# Nanobody variants against the ribosomal processing cysteine protease Prp

The target was the ribosomal processing cysteine protease Prp from Anaerococcus.

Target sequence: MINVDLLIKEGRTVGYEIRGHADFAEHGTDIVCSAVTILAYTCINTLDKYVTDVDFIDDGDILKLKTCENSKEVDVVFDYFETGIQTLLGNYSDYVKLNYKET

Starting nanobody (VHH), numbered sequentially along the chain: EVQLVESGGGLVQPGGSLRLSCAASGFTFRNKSMSWVRQAPGKGLEWIGRIMIVPLAKYNPSLESLVTISRDNSKNTLYLQMNSLRAEDTATYYCARVKSGSIDLSNLDNLDVWGQGTTVTVSS

The two are predicted to dock like this:
Amino acid sequence: MINVDLLIKEGRTVGYEIRGHADFAEHGTDIVCSAVTILAYTCINTLDKYVTDVDFIDDGDILKLKTCENSKEVDVVFDYFETGIQTLLGNYSDYVKLNYKET
Amino acid sequence: EVQLVESGGGLVQPGGSLRLSCAASGFTFRNKSMSWVRQAPGKGLEWIGRIMIVPLAKYNPSLESLVTISRDNSKNTLYLQMNSLRAEDTATYYCARVKSGSIDLSNLDNLDVWGQGTTVTVSS
Repeated sequence: MINVDLLIKEGRTVGYEIRGHADFAEHGTDIVCSAVTILAYTCINTLDKYVTDVDFIDDGDILKLKTCENSKEVDVVFDYFETGIQTLLGNYSDYVKLNYKET
Repeated sequence: EVQLVESGGGLVQPGGSLRLSCAASGFTFRNKSMSWVRQAPGKGLEWIGRIMIVPLAKYNPSLESLVTISRDNSKNTLYLQMNSLRAEDTATYYCARVKSGSIDLSNLDNLDVWGQGTTVTVSS
């Protein structure tokens, strides 16, 4: 089970925390793990173009991303990420869970 | 102190290959996009390419066939592999840190920390 936590502050997404039973880097052959990983990685590489400060951690057990900036561009990028996870849940809800965490 | 230190420059024959290294210190290397830039003698600065936080490199189209940018976050090191070198590739090569929020990949004004450079001379 992969747990995807969207971090919410004042009604806006400000980041994510992703963890699961398997190490993302060592188990990249899992179709669901690979799909979640590419969504998370694309999210950070895109955000880096639009925000002046990002906090990204990939330690093999957890992927974390957080930003303090608010803009339309940031909201769209996180909406894409959330929609991607929701699309994955349509066929793989036994393997991935999406949660919302107020911060 | 934030520092970038290039190494690996020197003399190489036409058609040769060279790998440059850039050692980073004083900041969280894995959280920054990085760029390579060069300056030929008597010429302006020329952007070579940018590598993103999760490694994906984008290149100046005129140099794309000659160069490969990579990074090793465990060693805080940025690399530039150059192949099939020509006399016109003689330059000082700089690594630089990309300021976050920089949508224009090739805009050199978005580079906030520069190394001192390493000189590559392509000559018979």

All structures and binding outcomes described here were computed rather than measured.

## 1. R30→S + I103→P

The pair R30→S + I103→P was superior to the starting nanobody by the score, and this design became the parent. In CDR1, R30 had only grazed target F56 and I57, and serine made no lasting contact. In CDR3, proline kept the packing on target K49 but gave up Y50. Binder S102 gained a backbone hydrogen bond with K49, while binder R50 lost its salt bridge to target D48. Proline may have helped position the loop, but neither change was tested alone.

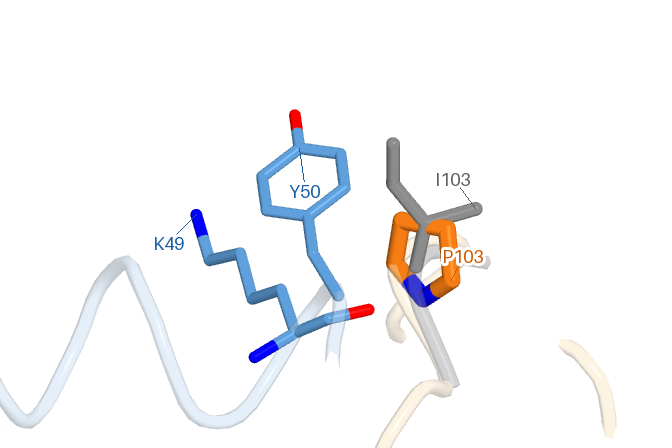
I103→P beside target K49 and Y50, with the old side chain in gray, the new one in orange and target residues in blue. Each close-up shows one of several predicted models, with close polar atoms joined by dashes; some don't hold up in repeat predictions, and the text doesn't count them.

## 2. M52→G

M52→G was computed to be strongly unfavorable. The CDR2 methionine had rested against target N45, whereas glycine only brushed D48. Binder S100 and G101 lost their hydrogen bonds to D48, and P103 left target K49. A restored salt bridge from binder R50 and new packing of binder V54 on target I44 did not compensate, suggesting that methionine also supported the surrounding interface.

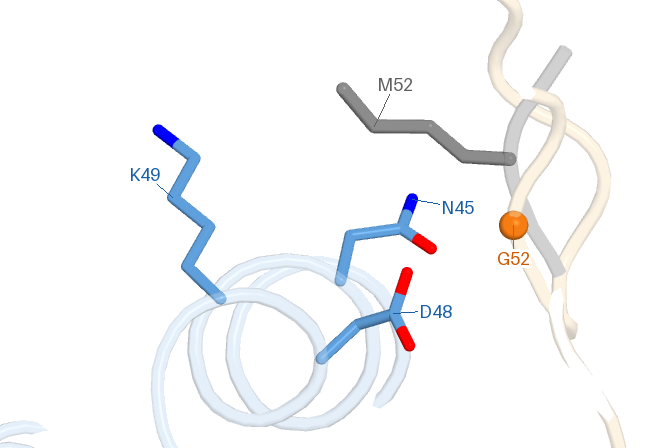
M52→G with target N45, D48 and K49.

## 3. P103→A

P103→A left the score essentially unchanged, and proline was retained. Packing on target K49 gave way to a backbone hydrogen bond with the same residue, so the proline ring appeared dispensable.

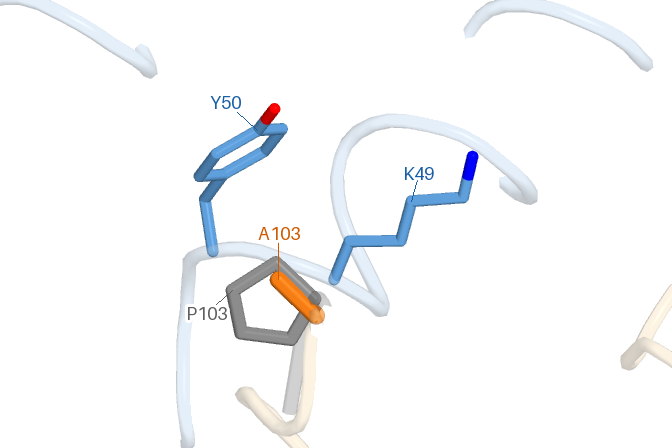
P103→A with target K49 and Y50.

## 4. N31→I + S102→L

The design carrying N31→I + S102→L was far inferior to the parent by the score. Binder N31 had lightly touched target V54, D55 and F56, and isoleucine stayed near V54 and F56. Binder L102 preserved the backbone hydrogen bond with target K49. These small differences did not explain so large a loss.

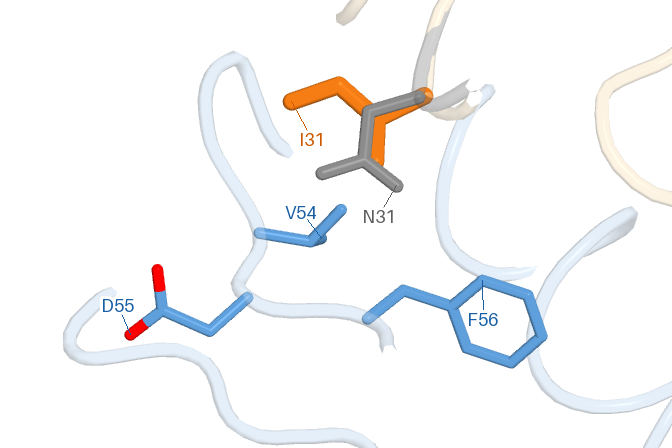
N31→I with target V54, D55 and F56.

## 5. I53→Q + V54→D

Together, I53→Q + V54→D were computed to be highly unfavorable, and the variant could not be placed reliably on the target. In the parent, binder I53 lay against target I44, D48 and F56, and binder V54 against Y41 and F56, with both backbones hydrogen-bonded to N45. Burying an amide and a carboxylate on this largely nonpolar patch would probably be costly, because both groups would have to shed water.

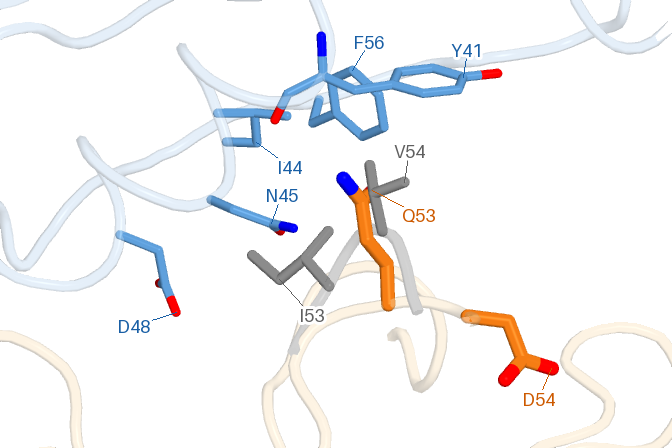
I53→Q + V54→D laid onto the parent's pose, with target Y41, I44, N45, D48 and F56.

## 6. S33→A + G101→D

S33→A + G101→D proved inferior by the score. Alanine removed the CDR1 hydroxyl that had bonded to target D48. Aspartate packed on target K49 but lacked glycine's backbone hydrogen bonds with D48 and V51, and binder S102 lost its bond to K49. Binder K32 gained a hydrogen bond to the target T52 backbone and binder V54 reached target I44, apparently too little to offset the disrupted polar network.

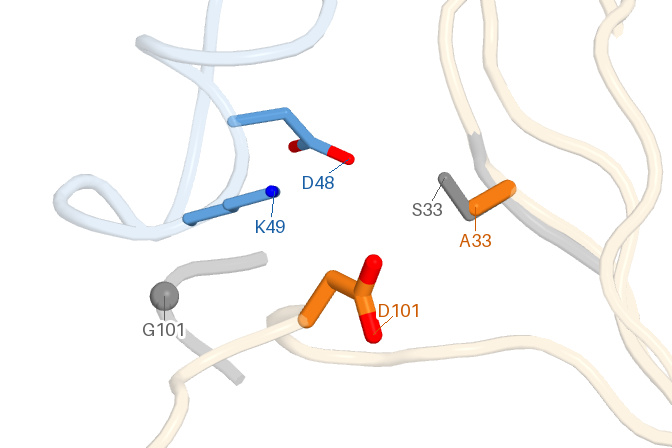
S33→A + G101→D with target D48 and K49, the parent laid onto the new pose.

## 7. L108→I

L108→I was computed to be neutral and was not kept. Neither side chain at this CDR3 position made a persistent contact with the target.

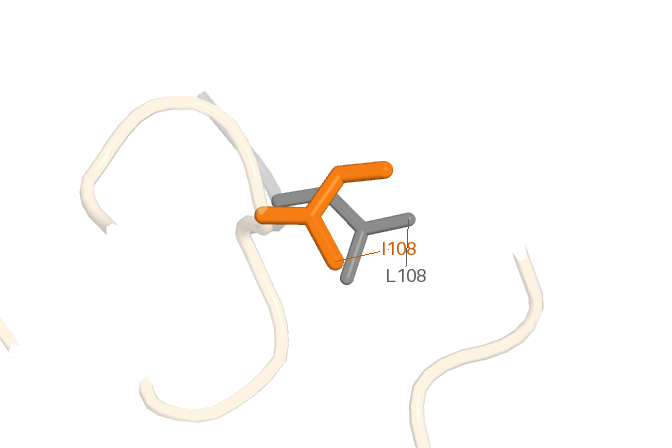
L108→I, with no target residue near enough to be drawn.

## 8. V54→L

The binder change V54→L was computed to be unfavorable. Leucine kept valine's packing on target Y41 and F56 and its backbone hydrogen bond to N45, and also reached I44. The contacts therefore did not account for the loss, although the shorter, β-branched valine may have fitted the site better.

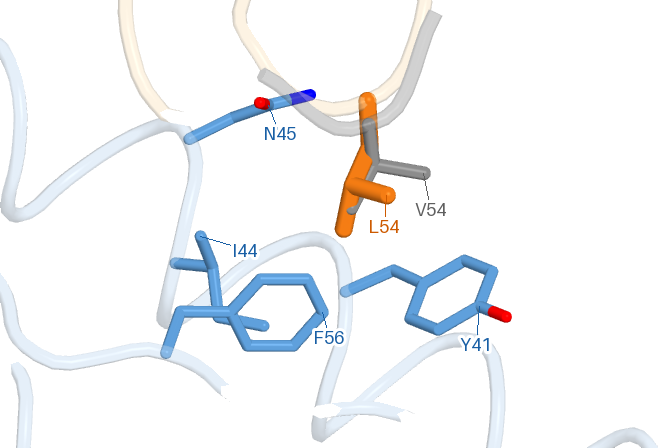
Binder V54→L with target Y41, I44, N45 and F56.

## 9. P55→I

With P55→I, the design was superior by the score and became the parent. The CDR2 proline had made no stable contact, whereas isoleucine packed against target Y41. The gain plausibly came from extending the hydrophobic surface of binder I53 and V54 along this aromatic ring.

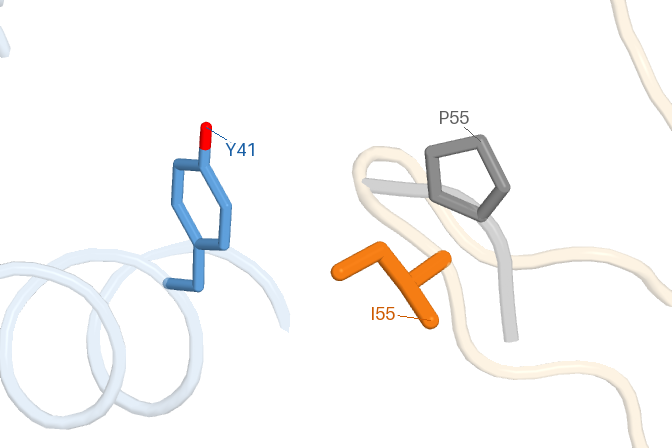
P55→I with target Y41.

## 10. S102→Y

S102→Y scored level with the parent and was not adopted. Tyrosine made the same backbone hydrogen bond with target K49 as serine, and its ring added no contact.

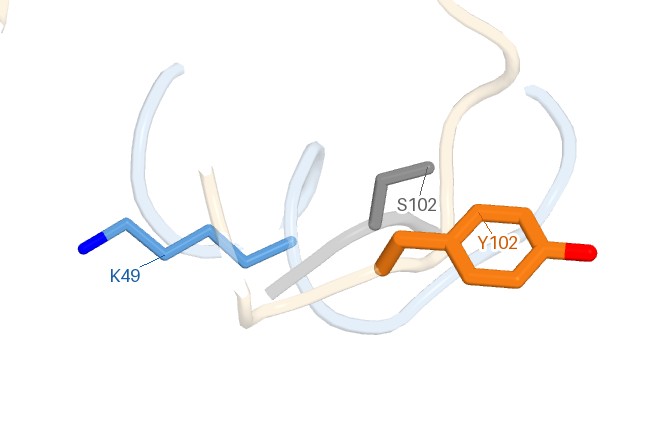
S102→Y with target K49.

## 11. V54→N + G101→A

The combination V54→N + G101→A was markedly inferior by the score and gave no dependable binding mode. Asparagine put a polar group where binder V54 had covered target Y41 and F56. Alanine added a methyl group where the CDR3 backbone had bonded with target D48 and V51. Either change could have been disruptive, and their effects were not separated.

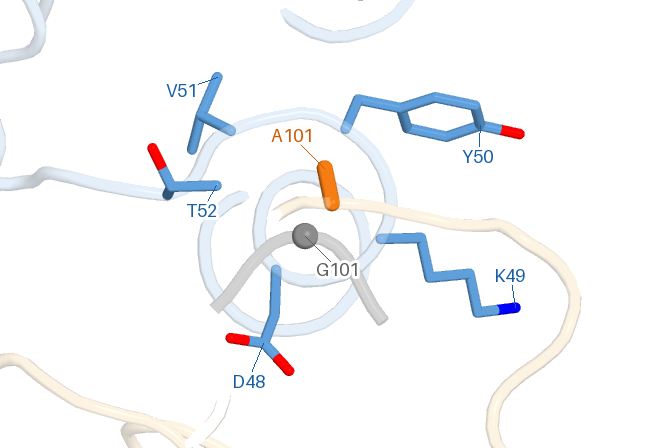
G101→A with target D48, K49, Y50, V51 and T52.

## 12. N31→I + V54→Y

N31→I + V54→Y was computed to be unfavorable. Binder position 31 packed on target F56 with either side chain. Binder Y54 kept the contact with target Y41 and the backbone bond to N45, but no longer lay against F56. Binder I55 also lost target Y41, and M52 lost target K49, as might be expected if the bulky ring had displaced CDR2.

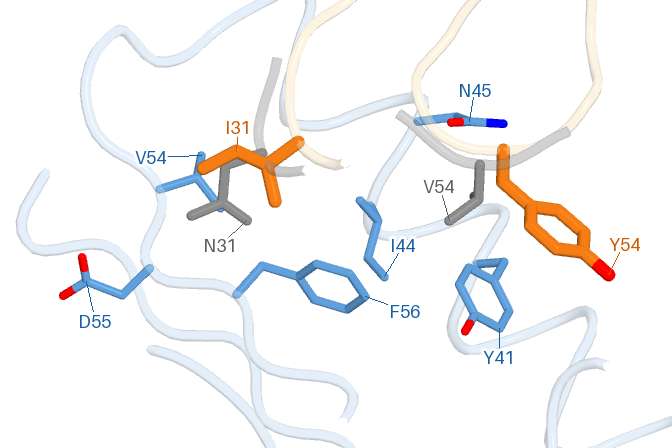
Binder N31→I + V54→Y with target Y41, I44, N45, V54, D55 and F56.

## 13. S33→R

By the score, S33→R was inferior to the parent. Serine had simply hydrogen-bonded to target D48, whereas arginine formed a salt bridge with it, packed on it and bonded to its backbone. However, binder M52, S102 and P103 all lost their contacts with target K49, which binder D104 touched instead. Accommodating the long side chain seemed to cost more than the charge pair returned.

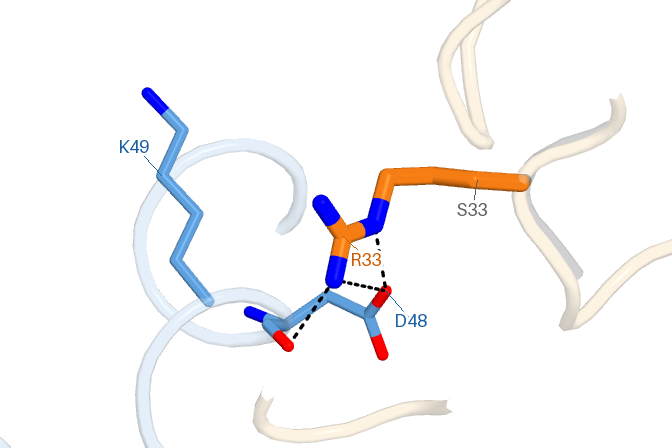
S33→R with target D48 and K49.

## 14. N31→L + M52→S + S102→D + P103→Q

The set N31→L + M52→S + S102→D + P103→Q was computed to be very unfavorable, with no reliable model of the complex. In the parent, N31 had contacted target F56, M52 had covered target N45 and K49, and S102 and P103 had also engaged K49. Shortening M52 was a plausible cause, given design 2, but the other changes may have contributed.

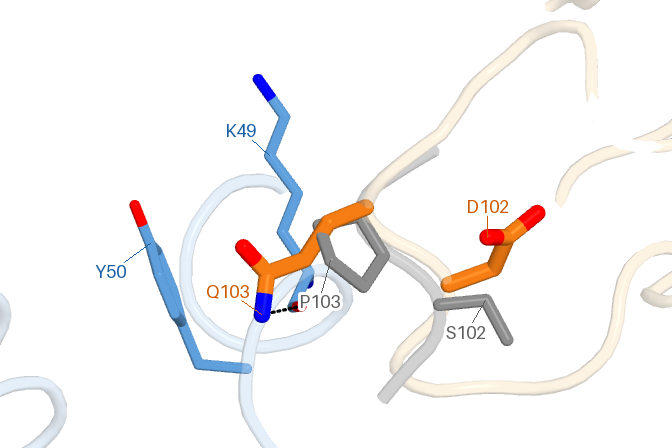
S102→D + P103→Q with target K49 and Y50.

## 15. M52→T + S102→Q

M52→T + S102→Q was far inferior by the score, and its placement on the target was uncertain. Binder position 102 had bonded to target K49 through its backbone and had tolerated tyrosine. The likelier cause was therefore threonine, which lacks the reach that let methionine lie across target N45 and K49.

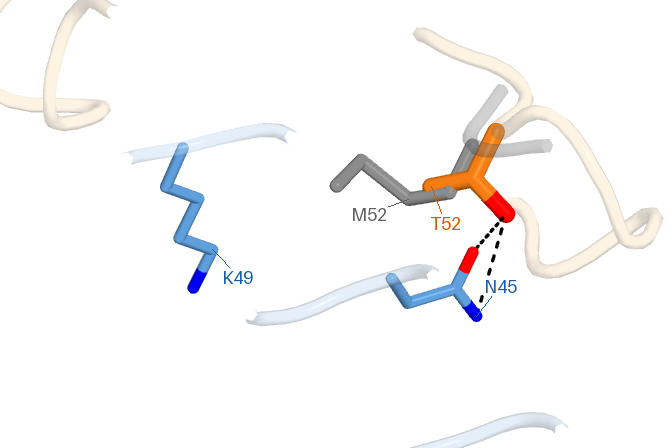
M52→T with target N45 and K49.

## 16. S100→G

S100→G was computed to be favorable and was carried forward. The CDR3 serine had hydrogen-bonded to target D48 and packed on T52, whereas glycine only skimmed D48, V51 and T52. Binder P103 also lost its packing on target K49. In exchange, binder N31 and K32 gained hydrogen bonds to the backbones of target V54 and T52, respectively. Removing the side chain may have let CDR1 settle closer to the target.

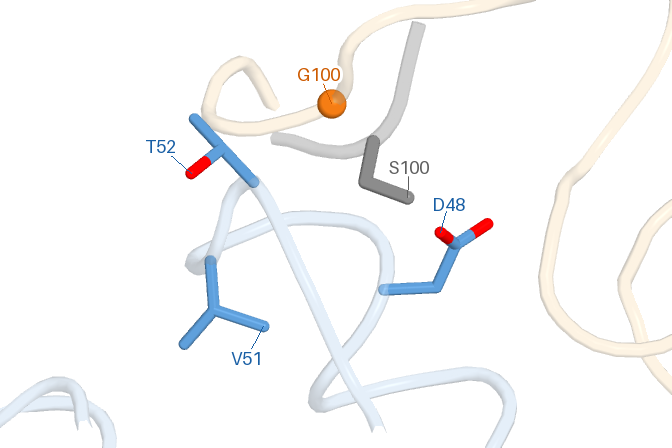
S100→G with target D48, V51 and T52.

## 17. K99→R + S102→T + L105→D + N107→D

The CDR3 changes K99→R + S102→T + L105→D + N107→D gave a design that was superior by the score and became the parent. Binder position 99 lost its slight contact with target V51 and T52, and position 105 its packing on K49. T102 kept the backbone bond with K49, and position 107 remained without a regular partner. Binder K58 now lay near target K49, a potentially repulsive pairing. These contacts did not explain the gain, and no single change could be credited.

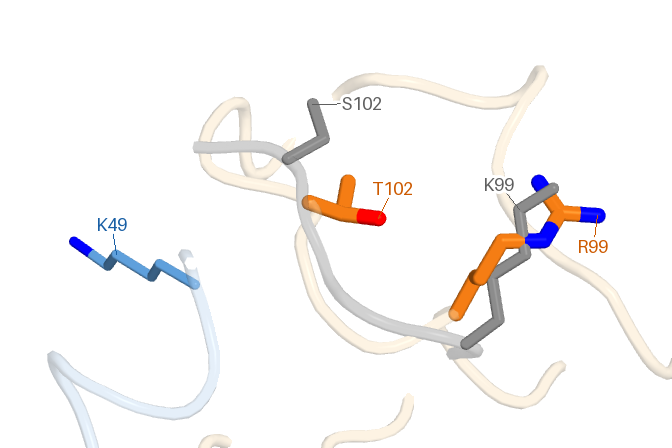
K99→R + S102→T with target K49.

## 18. T102→S

The reversion T102→S made no appreciable difference to the score, so threonine stayed. The backbone hydrogen bond with target K49 persisted, and the result suggested that the gain in design 17 had come from among its other changes.

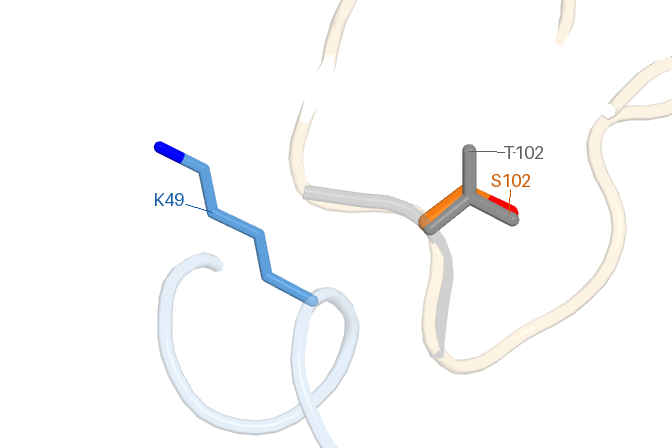
T102→S with target K49.

## 19. P103→E

P103→E was computed to be about equivalent to the parent and was not retained. Proline had only marginally touched target K49 and Y50, whereas glutamate packed on Y50 and hydrogen-bonded to it. Binder M52 and T102 lost their contacts with K49, which may have cancelled any benefit.

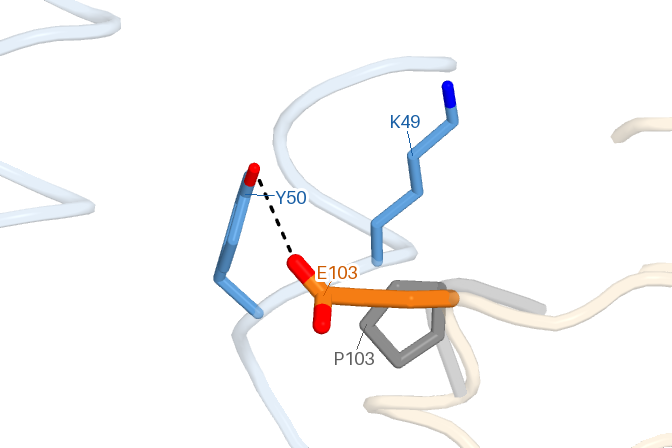
P103→E with target K49 and Y50.

## Final design and preferences of the target

Design 17 was the best overall, far superior to the starting nanobody by the score and with a confidently predicted interface. It carried R30→S + P55→I + K99→R + S100→G + S102→T + I103→P + L105→D + N107→D.

Final sequence: EVQLVESGGGLVQPGGSLRLSCAASGFTFSNKSMSWVRQAPGKGLEWIGRIMIVILAKYNPSLESLVTISRDNSKNTLYLQMNSLRAEDTATYYCARVRGGTPDDSDLDNLDVWGQGTTVTVSS

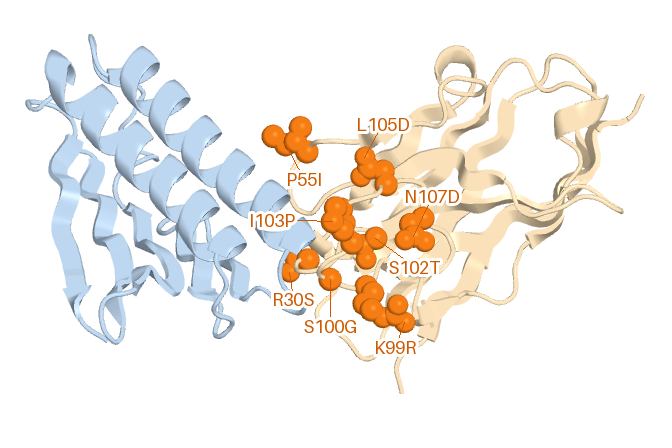
The final complex, with the target in pale blue, the binder in pale orange and the side chains that differ from the start as orange spheres.

The predictions favored a hydrophobic CDR2 over the target's helical residues Y41, I44 and N45 and the strand residue F56. Binder I53, V54 and I55 supplied branched aliphatic side chains, and the backbones at 53 and 54 bonded to N45. Valine was preferred at 54, where even leucine was unfavorable and designs containing aspartate or asparagine fared much worse. The long M52 side chain spanned target N45 and K49, and every design that shortened it was far inferior.

Around target D48 and the following loop, the predictions favored small residues and backbone hydrogen bonds. Binder S33 and R50 engaged D48, glycines at 100 and 101 appeared to allow a close approach, and N31 and K32 bonded to the target backbone, with K32 also pairing with target D53. Every design that made position 31 hydrophobic was inferior, although that change was never isolated. Binder positions 102 and 103 were more permissive, accepting serine, threonine or tyrosine and proline, alanine or glutamate, respectively.

The predictions thus argued against polar residues on the hydrophobic patch, short residues at binder position 52, and added bulk at 33, 54 or 101, even where the larger side chain made new contacts of its own.